The target is ribosomal protein S8 from an unclassified Nitzschia.

Target sequence: MITDRISYIITRIKNAVTIKHEILIFSFTKISLSIFRIFKKEGFIKDFKISPNNKKLIILLKYEKISNKPMFKKIKQISKPSLRTYMSSNKLSKLLDHNGITLLSTSKGILTNKRAKELHLGGEILCYIW

Starting antibody Fv, numbered sequentially along the heavy (H:) and light (L:) chains: VH: EVQLQQSGPELVQPGASVKISCKTSGYDLTDNYVHWVKQSHGKSLEWIGGIWHGYDSTSYKQSFKDKATLTVDKSSSTAYMELNSLTSEDSAVYYCATLLFDYWGQGTLVTVSA VL: DILLTQSPAILSVSPGERVSFSCRASQSVEEALHWFQQRINGSPRLLIEYGDTLASGIPSRFSGSGSGTDFTLTINSVESEDIADYYCQQLQSRPKTFGSGTKLEIK

The predicted pose of the binder on its target:
Amino acid sequence: MITDRISYIITRIKNAVTIKHEILIFSFTKISLSIFRIFKKEGFIKDFKISPNNKKLIILLKYEKISNKPMFKKIKQISKPSLRTYMSSNKLSKLLDHNGITLLSTSKGILTNKRAKELHLGGEILCYIW
Amino acid sequence: EVQLQQSGPELVQPGASVKISCKTSGYDLTDNYVHWVKQSHGKSLEWIGGIWHGYDSTSYKQSFKDKATLTVDKSSSTAYMELNSLTSEDSAVYYCATLLFDYWGQGTLVTVSA
Amino acid sequence: DILLTQSPAILSVSPGERVSFSCRASQSVEEALHWFQQRINGSPRLLIEYGDTLASGIPSRFSGSGSGTDFTLTINSVESEDIADYYCQQLQSRPKTFGSGTKLEIK
């Protein structure tokens, strides 16, 4: 279930940045790759690599140069197993464009709120990253 | 396909400086780290630091902060490490390596002798 | 700094024997540990990445296991070309650190 995968990813990221780890490793999945591709584009991580045997996704974590703090302030899961949360494409304009992003699960995969609006796609609201 | 080619051996006087080069091919220095590692004769490997040119991110092990300076020339696809105020303790083989340490240069021997 | 303790310092075995190299981290590095081979006059050669993943081009007689603080490199049937020094390295925290090494000798 995608909400369980998101919860796991968020927990792993929060724990890793708290102790200032440089690398975070997951089993490779297309879902995790999609999420971390967006994170790299948005500047929340340095990079990601797929292991030679394609079994692992290696995340290179990023910290601010001077403060040594994570590149994001908060990651909040929105859709949870107990309460799945969806939003139609016409409501995406209500997600104010500021320092954060919202990840959605759509028919075309995992997208940011900005990209989902451009494609006129609604979907399940996975998390907010600020 | 990834190759790191280092400059040749250096024989230098105490107190001098040396600048070691690491020319890369198949490895885009714009958005990749280059690590530098020291190995004294018969001893283990010691991480000196690394440089991520595209984000002006340079990090050093504390003991090398005043010893080493890391730079990159993107136009020539070459990373550099300058070692200053050389002493006999700086005599070693120095390696460059890719971000995940999966590719290494051939090493550069630096010998500091009076 | 994360200290990597390798043991033993020297392994001396006959060809065809199974050998294991130990690396213990002073704190958890999760899976962010590499194993390297260094032959005399050679550069380090990556053998095992991320605790258990065989690096590209490395013979299948090499394997790695472990996570957290305790890691093992294994050669299931030692060959004469395996005479080398073996190092573990953690990539989890700065500064990156290496173990002191284990020398493999073939009788």
């Amino acid at each position: 279930m995608i909400t369980d995968r998101i919860s796991y990813i968020i927990t792993r990221i929060k724990n890793a940045v708290t102790i200032k780890h440089e690398i975070l490793i997951f089993s490779f999945t297309k879902i995790s790759l999609s999420i971390f591709r967006i994170f790299k584009k948005e500047g929340f991580i340095k990079d990601f690599k797929i292991s030679p045997n394609n079994k692992k996704l290696i995340i290179l974590l990023k910290y601010e140069k001077i403060s040594n703090k994570p590149m994001f302030k908060k990651i909040k899961q929105i859709s949870k197993p107990s309460l799945r949360t969806y939003m139609s494409s016409n409501k995406l304009s209500k997600l104010l464009d500021h320092n954060g992003i919202t990840l959605l699960s759509t028919s075309k995969g995992i997208l940011t709120n900005k990209r989902a609006k451009e494609l006129h796609l609604g979907g399940e609201i996975l998390c907010y990253i600020w | 396909e990834v190759q790191l080619q280092q400059s040749g051996p250096e024989l230098v006087q105490p107190g001098a400086s040396v600048k070691i080069s690491c020319k890369t091919s198949g490895y885009d220095l714009t958005d990749n780290y280059v690590h530098w590692v020291k190995q004294s004769h018969g001893k283990s490997l010691e991480w000196i630091g690394g440089i991520w040119h595209g984000y002006d991110s340079t990090s050093y092990k504390q003991s090398f902060k005043d010893k080493a300076t890391l730079t990159v020339d993107k136009s020539s696809s070459t990373a550099y490490m300058e070692l200053n105020s050389l002493t006999s303790e700086d005599s070693a083989v120095y390696y460059c390596a890719t971000l995940l340490f999966d590719y290494w240069g051939q090493g550069t021997l630096v010998t500091v002798s009076a | 700094d994360i200290l990597l303790t390798q043991s033993p310092a020297i392994l001396s075995v006959s060809p065809g024997e199974r050998v294991s190299f130990s690396c213990r981290a002073s704190q958890s590095v999760e899976e962010a540990l590499h194993w390297f081979q260094q032959r005399i006059n050679g550069s380090p050669r990556l053998l095992i990445e991320y605790g258990d993943t065989l690096a590209s081009g490395i013979p299948s007689r090499f394997s790695g296991s472990g996570s957290g603080t305790d890691f093992t490199l294994t050669i299931n049937s030692v060959e004469s070309e395996d005479i080398a020094d073996y190092y573990c390295q953690q990539l989890q925290s700065r500064p990156k650190t290496f173990g002191s090494g284990t020398k493999l000798e073939i009788k």

All structures here are computer models, and the binding outcomes are predicted from them rather than measured.

The first candidate, L:Y50R, is computed to be strongly unfavorable relative to the starting design, which serves as the template. In CDR-L2, L:Tyr50 rests against the target's strand residues Ile25 and Ile58 and makes a backbone hydrogen bond to target Lys56. With arginine there, the complex cannot be modeled reliably, so no new contacts can be described. A likely explanation is that a flexible, charged side chain covers the isoleucines poorly and brings positive charge near the lysine. The template keeps its tyrosine.

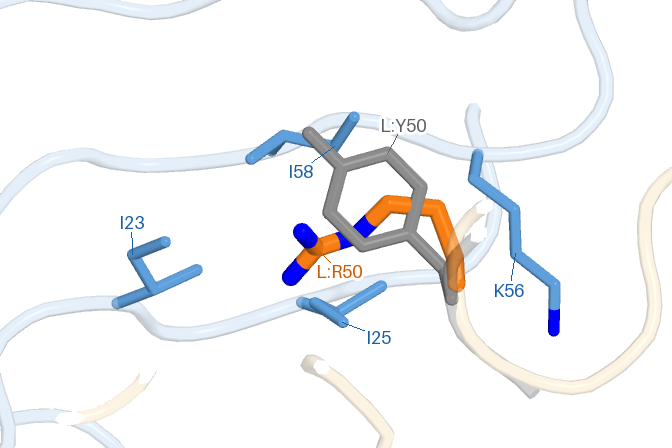
L:Y50R near target Ile23, Ile25, Lys56 and Ile58, with the old side chain in gray, the new one in orange and target residues in blue. Only one of the repeated predictions is pictured each time, with dashes for its possible hydrogen bonds; the discussion ignores those that don't recur across predictions.

For L:L91Y, the computed effect is also strongly unfavorable. L:Leu91, in CDR-L3, makes a hydrophobic contact with target Ile23, on a strand. The tyrosine version yields no dependable binding geometry. Its larger, rigid ring and polar hydroxyl may fit badly where leucine sits, and the mutation is dropped.

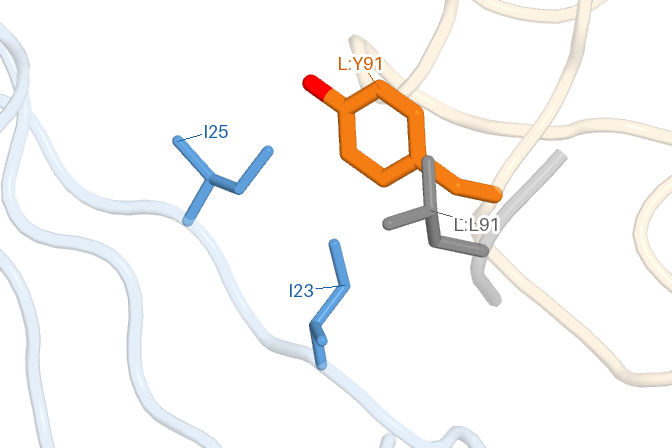
L:L91Y with target Ile23 and Ile25.

The double mutation H:Y55E/L:Q92Y is computed to be unfavorable by a wide margin. In the template, H:Tyr55 of CDR-H2 only grazes target Lys62 and Lys65. L:Gln92 of CDR-L3 is much more involved: it lies against target His21, hydrogen bonds to that residue and to the backbone of Ile23, and pairs its own backbone with that of Glu22. The candidate's placement on the target is too uncertain to interpret. A bulky ring at the busier position is a plausible cause, but the effects of the mutations cannot be separated, and neither is kept.

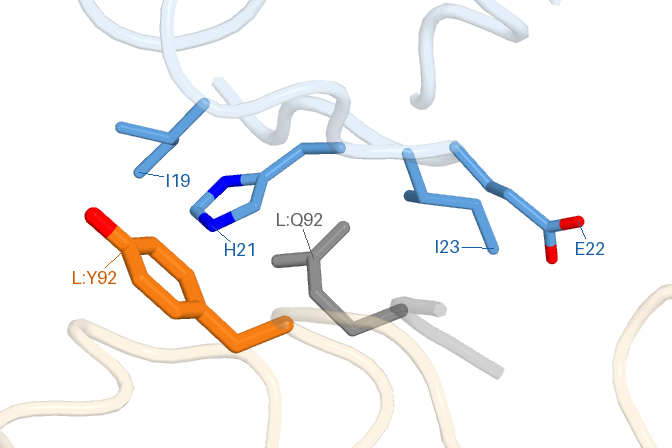
L:Q92Y with target Ile19, His21, Glu22 and Ile23.

L:E49L is computed to be neutral. This framework position, just before CDR-L2, touches the target's loop residue Pro52 whether it holds glutamate or leucine. Proline offers a small nonpolar surface, which the carbon atoms of either side chain can presumably cover. The template stays as it is.

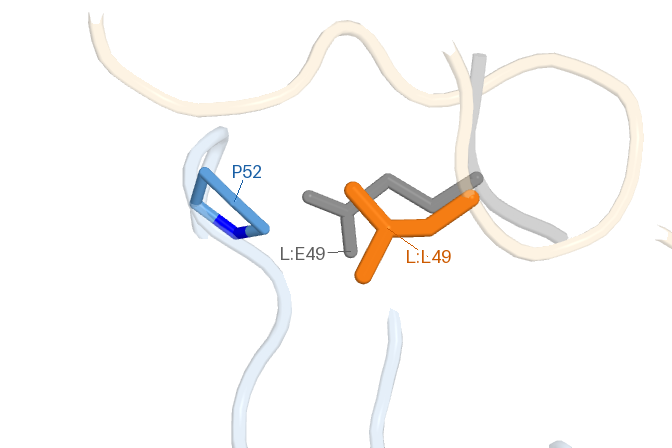
L:E49L with target Pro52.

H:N32D likewise makes little computed difference. H:Asn32, in CDR-H1, only brushes target Lys49. An aspartate might be expected to pair with that lysine, yet it forms no lasting contact with the target. Placing an opposite charge in the neighborhood does not guarantee a salt bridge, and the asparagine remains.

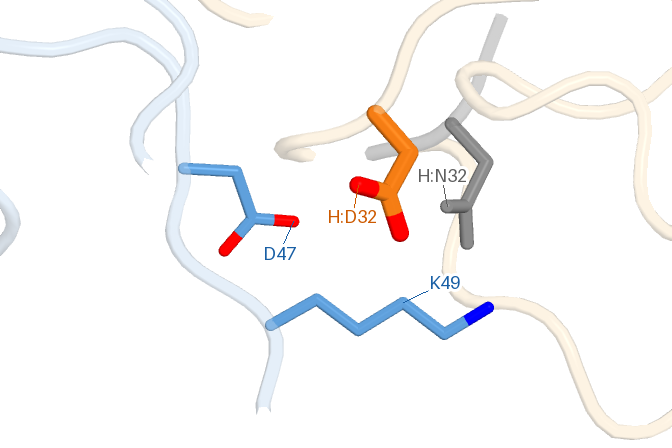
H:N32D with target Asp47 and Lys49.

L:Q92I is computed to be strongly favorable. Isoleucine gives up the glutamine's hydrogen bonds to target His21 and the Ile23 backbone, but it still lies against His21 and preserves the backbone pairing with Glu22. Elsewhere, H:Trp52 gains a contact with target Leu60, while L:Glu30 loses its contact with His21.

Hydrogen bonds at an interface replace bonds to water, so their net value can be small. Here a compact nonpolar side chain may suit the histidine better than a polar one does. Isoleucine's branch close to the main chain also favors an extended backbone, which could support the pairing with Glu22. This candidate becomes the template.

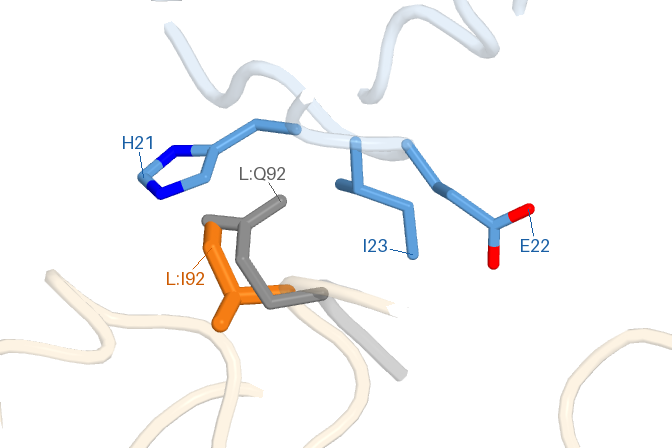
L:Q92I with target His21, Glu22 and Ile23.

With H:D56G, computed binding is essentially unchanged. In the current template, H:Asp56 of CDR-H2 forms a salt bridge and a backbone hydrogen bond with target Lys65, whereas glycine makes only glancing contact. Lys65 belongs to a loop, and an ion pair there may be too exposed to water to contribute much. The mutation is not adopted.

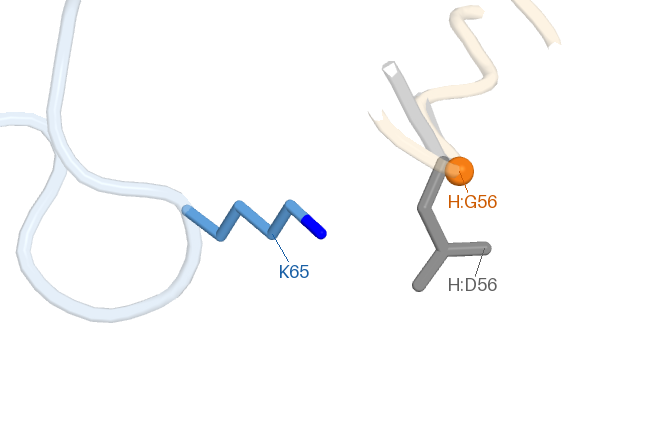
H:D56G with target Lys65.

Together, H:L29F/L:R94S are computed to be favorable. H:29, in CDR-H1, has no persistent target contact as either leucine or phenylalanine. In CDR-L3, L:Arg94 lies against target Glu22 and forms a salt bridge with it; serine instead hydrogen bonds to Glu22 through both its backbone and its side chain. Meanwhile H:Trp52 loses its contact with target Leu60, and H:Asp56 its backbone hydrogen bond to Lys65.

A short polar residue may hold Glu22 with less loss of flexibility than a long arginine, particularly as L:Lys96 already offers that glutamate a positive partner. However, the phenylalanine could act indirectly by shaping its loop, so neither mutation can take the credit alone. Both enter the template.

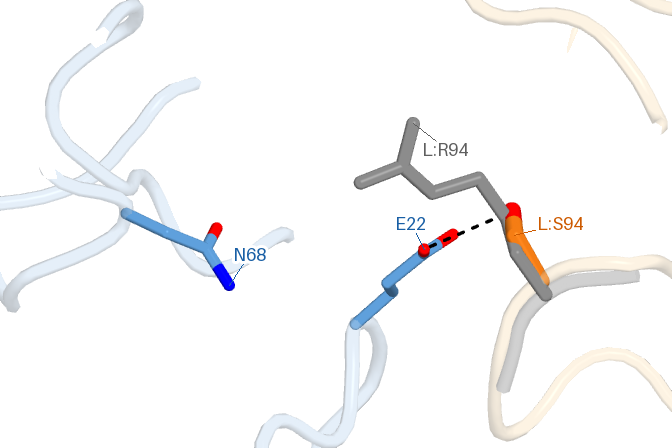
L:R94S with target Glu22 and Asn68.

The computed effect of H:S57D is negligible. H:Ser57, in CDR-H2, has no regular contact with the target. Aspartate reaches target Lys65 and leans against it without forming a salt bridge. As with H:D56G, contact with this lysine seems to matter little, and the serine is retained.

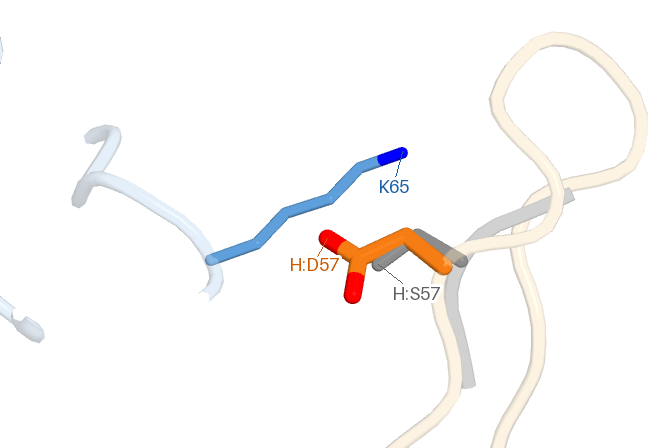
H:S57D with target Lys65.

L:T53I comes out as neutral in the computation. L:Thr53, in CDR-L2, touches the target's loop residue Asn53. Isoleucine keeps that contact and extends to target Lys56. Replacing the hydroxyl with a longer hydrocarbon branch thus adds contact without any clear predicted benefit, and the template is unchanged.

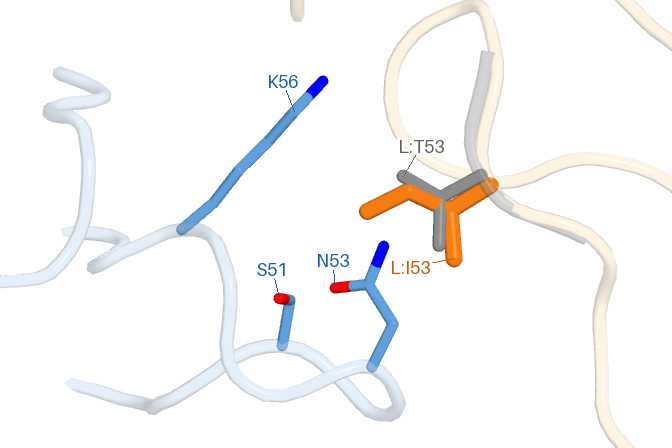
L:T53I with target Ser51, Asn53 and Lys56.

On the updated template, L:L91Y is computed to be unfavorable. This time the model can be interpreted, and tyrosine touches target Ile23 just as leucine does. The differences lie around it: L:Tyr50 gains contact with target Ser51 and L:Ile92 with Ile23, but L:Glu49 loses Pro52 and L:Tyr50 loses its backbone hydrogen bond to Lys56. This suggests that the larger ring is accommodated by shifting the light chain against the target, at a net cost. Leucine is preferred in both backgrounds and stays.

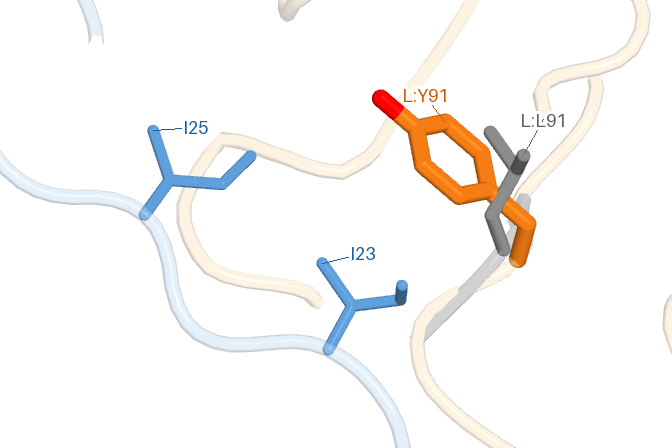
L:L91Y in the updated template, with target Ile23 and Ile25.

L:I92T is also computed to be unfavorable. Threonine maintains the contact with target His21 and the backbone pairing with Glu22, and it restores a hydrogen bond to His21. The comparison is informative because threonine branches near the backbone as isoleucine does, so branching alone is unlikely to explain isoleucine's advantage. Both glutamine and threonine hydrogen bond to the histidine, and both fare worse, which points to nonpolar surface as the useful feature. L:Ile92 is kept.

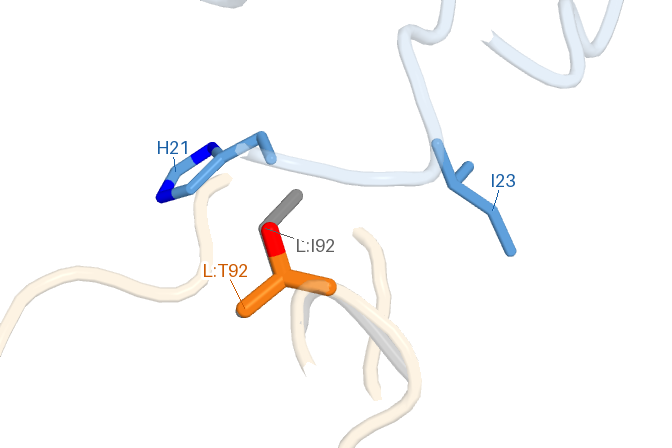
L:I92T with target His21 and Ile23.

For L:T53V, the computed outcome is favorable. Valine has nearly the shape of threonine, with a methyl group in place of the hydroxyl. Where threonine touches only target Asn53, valine settles against Ser51, Pro52, Asn53 and Lys56. Since isoleucine brought no gain, hydrophobicity alone is an incomplete explanation. Size probably matters too, with the shorter valine nestling into the target loop where isoleucine does not reach Ser51 or Pro52. The mutation joins the template.

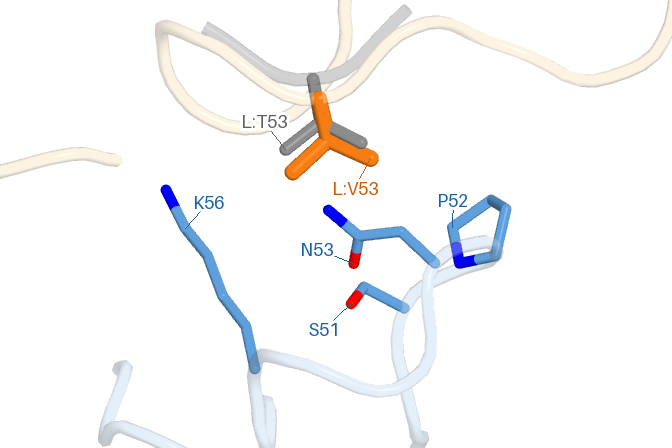
L:T53V with target Ser51, Pro52, Asn53 and Lys56.

H:Y55D/L:L33F is computed to have no appreciable effect. H:Tyr55 skims target Lys46, Lys62 and Lys65, and aspartate retains only a faint contact with Lys65, forming no salt bridge despite its charge. L:33, in CDR-L1, makes no sustained target contact before or after, although neighboring L:Ala32 comes to rest against target Ile23. The mutations could each be unimportant or could offset one another. Neither is carried forward.

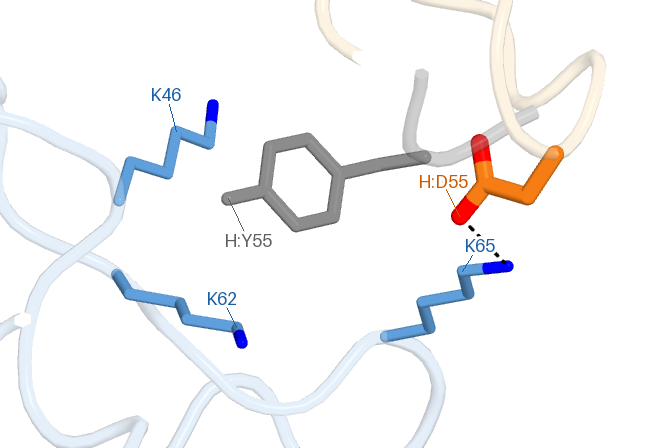
H:Y55D with target Lys46, Lys62 and Lys65.

H:D31S leaves the computed outcome about where it was. Neither aspartate nor serine at this CDR-H1 position engages the target consistently, so removing the negative charge has no direct interaction to disturb. The template keeps the aspartate.

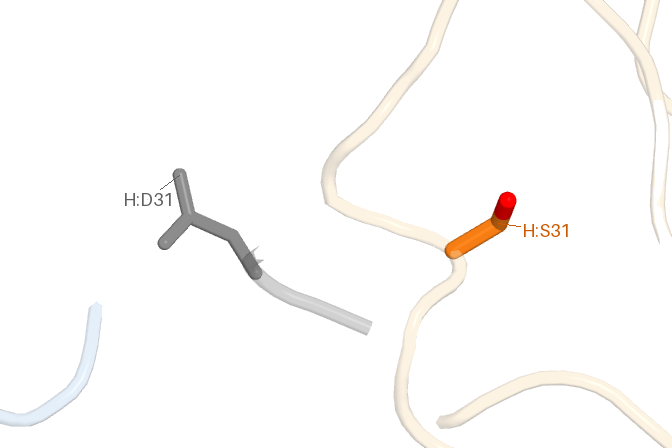
H:D31S, with the old binder overlaid on the new pose and no target residue close enough to be drawn.

The pair H:D28T/L:S93R is computed to be neutral as well. H:28, in CDR-H1, stays out of steady contact with the target. L:Ser93, in CDR-L3, lightly touches target Lys20 and Glu22, and arginine spreads such marginal contact to Ile19 and His21 without forming a salt bridge to Glu22. A salt bridge does appear elsewhere, between H:Asp102 and target Lys49, but it brings no net predicted gain. Both mutations are left out.

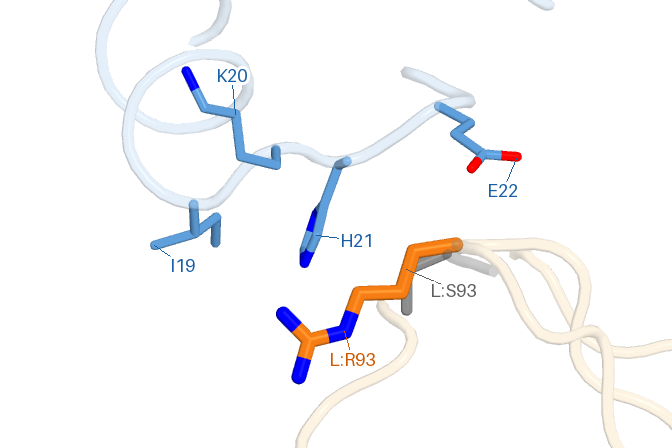
L:S93R with target Ile19, Lys20, His21 and Glu22.

The best design overall carries H:L29F/L:T53V/L:Q92I/L:R94S. It is computed to be strongly favorable relative to the starting design, and its interface is modeled with confidence.

Final sequence: VH: EVQLQQSGPELVQPGASVKISCKTSGYDFTDNYVHWVKQSHGKSLEWIGGIWHGYDSTSYKQSFKDKATLTVDKSSSTAYMELNSLTSEDSAVYYCATLLFDYWGQGTLVTVSA VL: DILLTQSPAILSVSPGERVSFSCRASQSVEEALHWFQQRINGSPRLLIEYGDVLASGIPSRFSGSGSGTDFTLTINSVESEDIADYYCQQLISSPKTFGSGTKLEIK

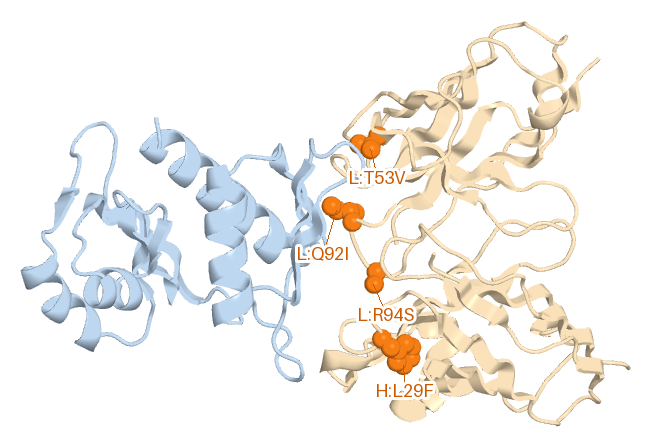
The whole final complex, with the target in pale blue, the binder in pale orange and the side chains that differ from the start as orange spheres.

For this target, the predictions favor a binder that covers the hydrophobic strand residues with well-fitted side chains, mostly from the light chain. L:Tyr50 supplies an aromatic ring for target Ile25 and Ile58, and L:Leu91 an aliphatic partner for Ile23. At the neighboring loops, the models prefer branched nonpolar residues of the right size: isoleucine at L:92 against target His21, and valine at L:53 against Ser51, Pro52, Asn53 and Lys56.

Polar contacts surround this patch. Target Glu22 is held by the backbone of L:Ile92, hydrogen bonds from L:Ser94 and a salt bridge from L:Lys96, though the serine was only tested together with H:L29F. The acidic L:Glu31 and L:Asp52 pair with target Lys56, and L:Glu30 with Arg12. From the heavy chain, H:Trp52, H:Leu99 and H:Leu100 lie against target Lys46, Leu60 and Lys49, respectively. Apart from L:92 and L:94, these supporting positions were never mutated, so their importance is inferred from contacts alone.

The predictions argue against arginine at L:50, tyrosine at L:91, and trading the nonpolar side chain at L:92 for a hydrogen-bonding one. They show no benefit from adding acidic residues to CDR-H1 or CDR-H2 near the target's lysines. What they favor most clearly is a close, nonpolar fit at positions that already touch the target.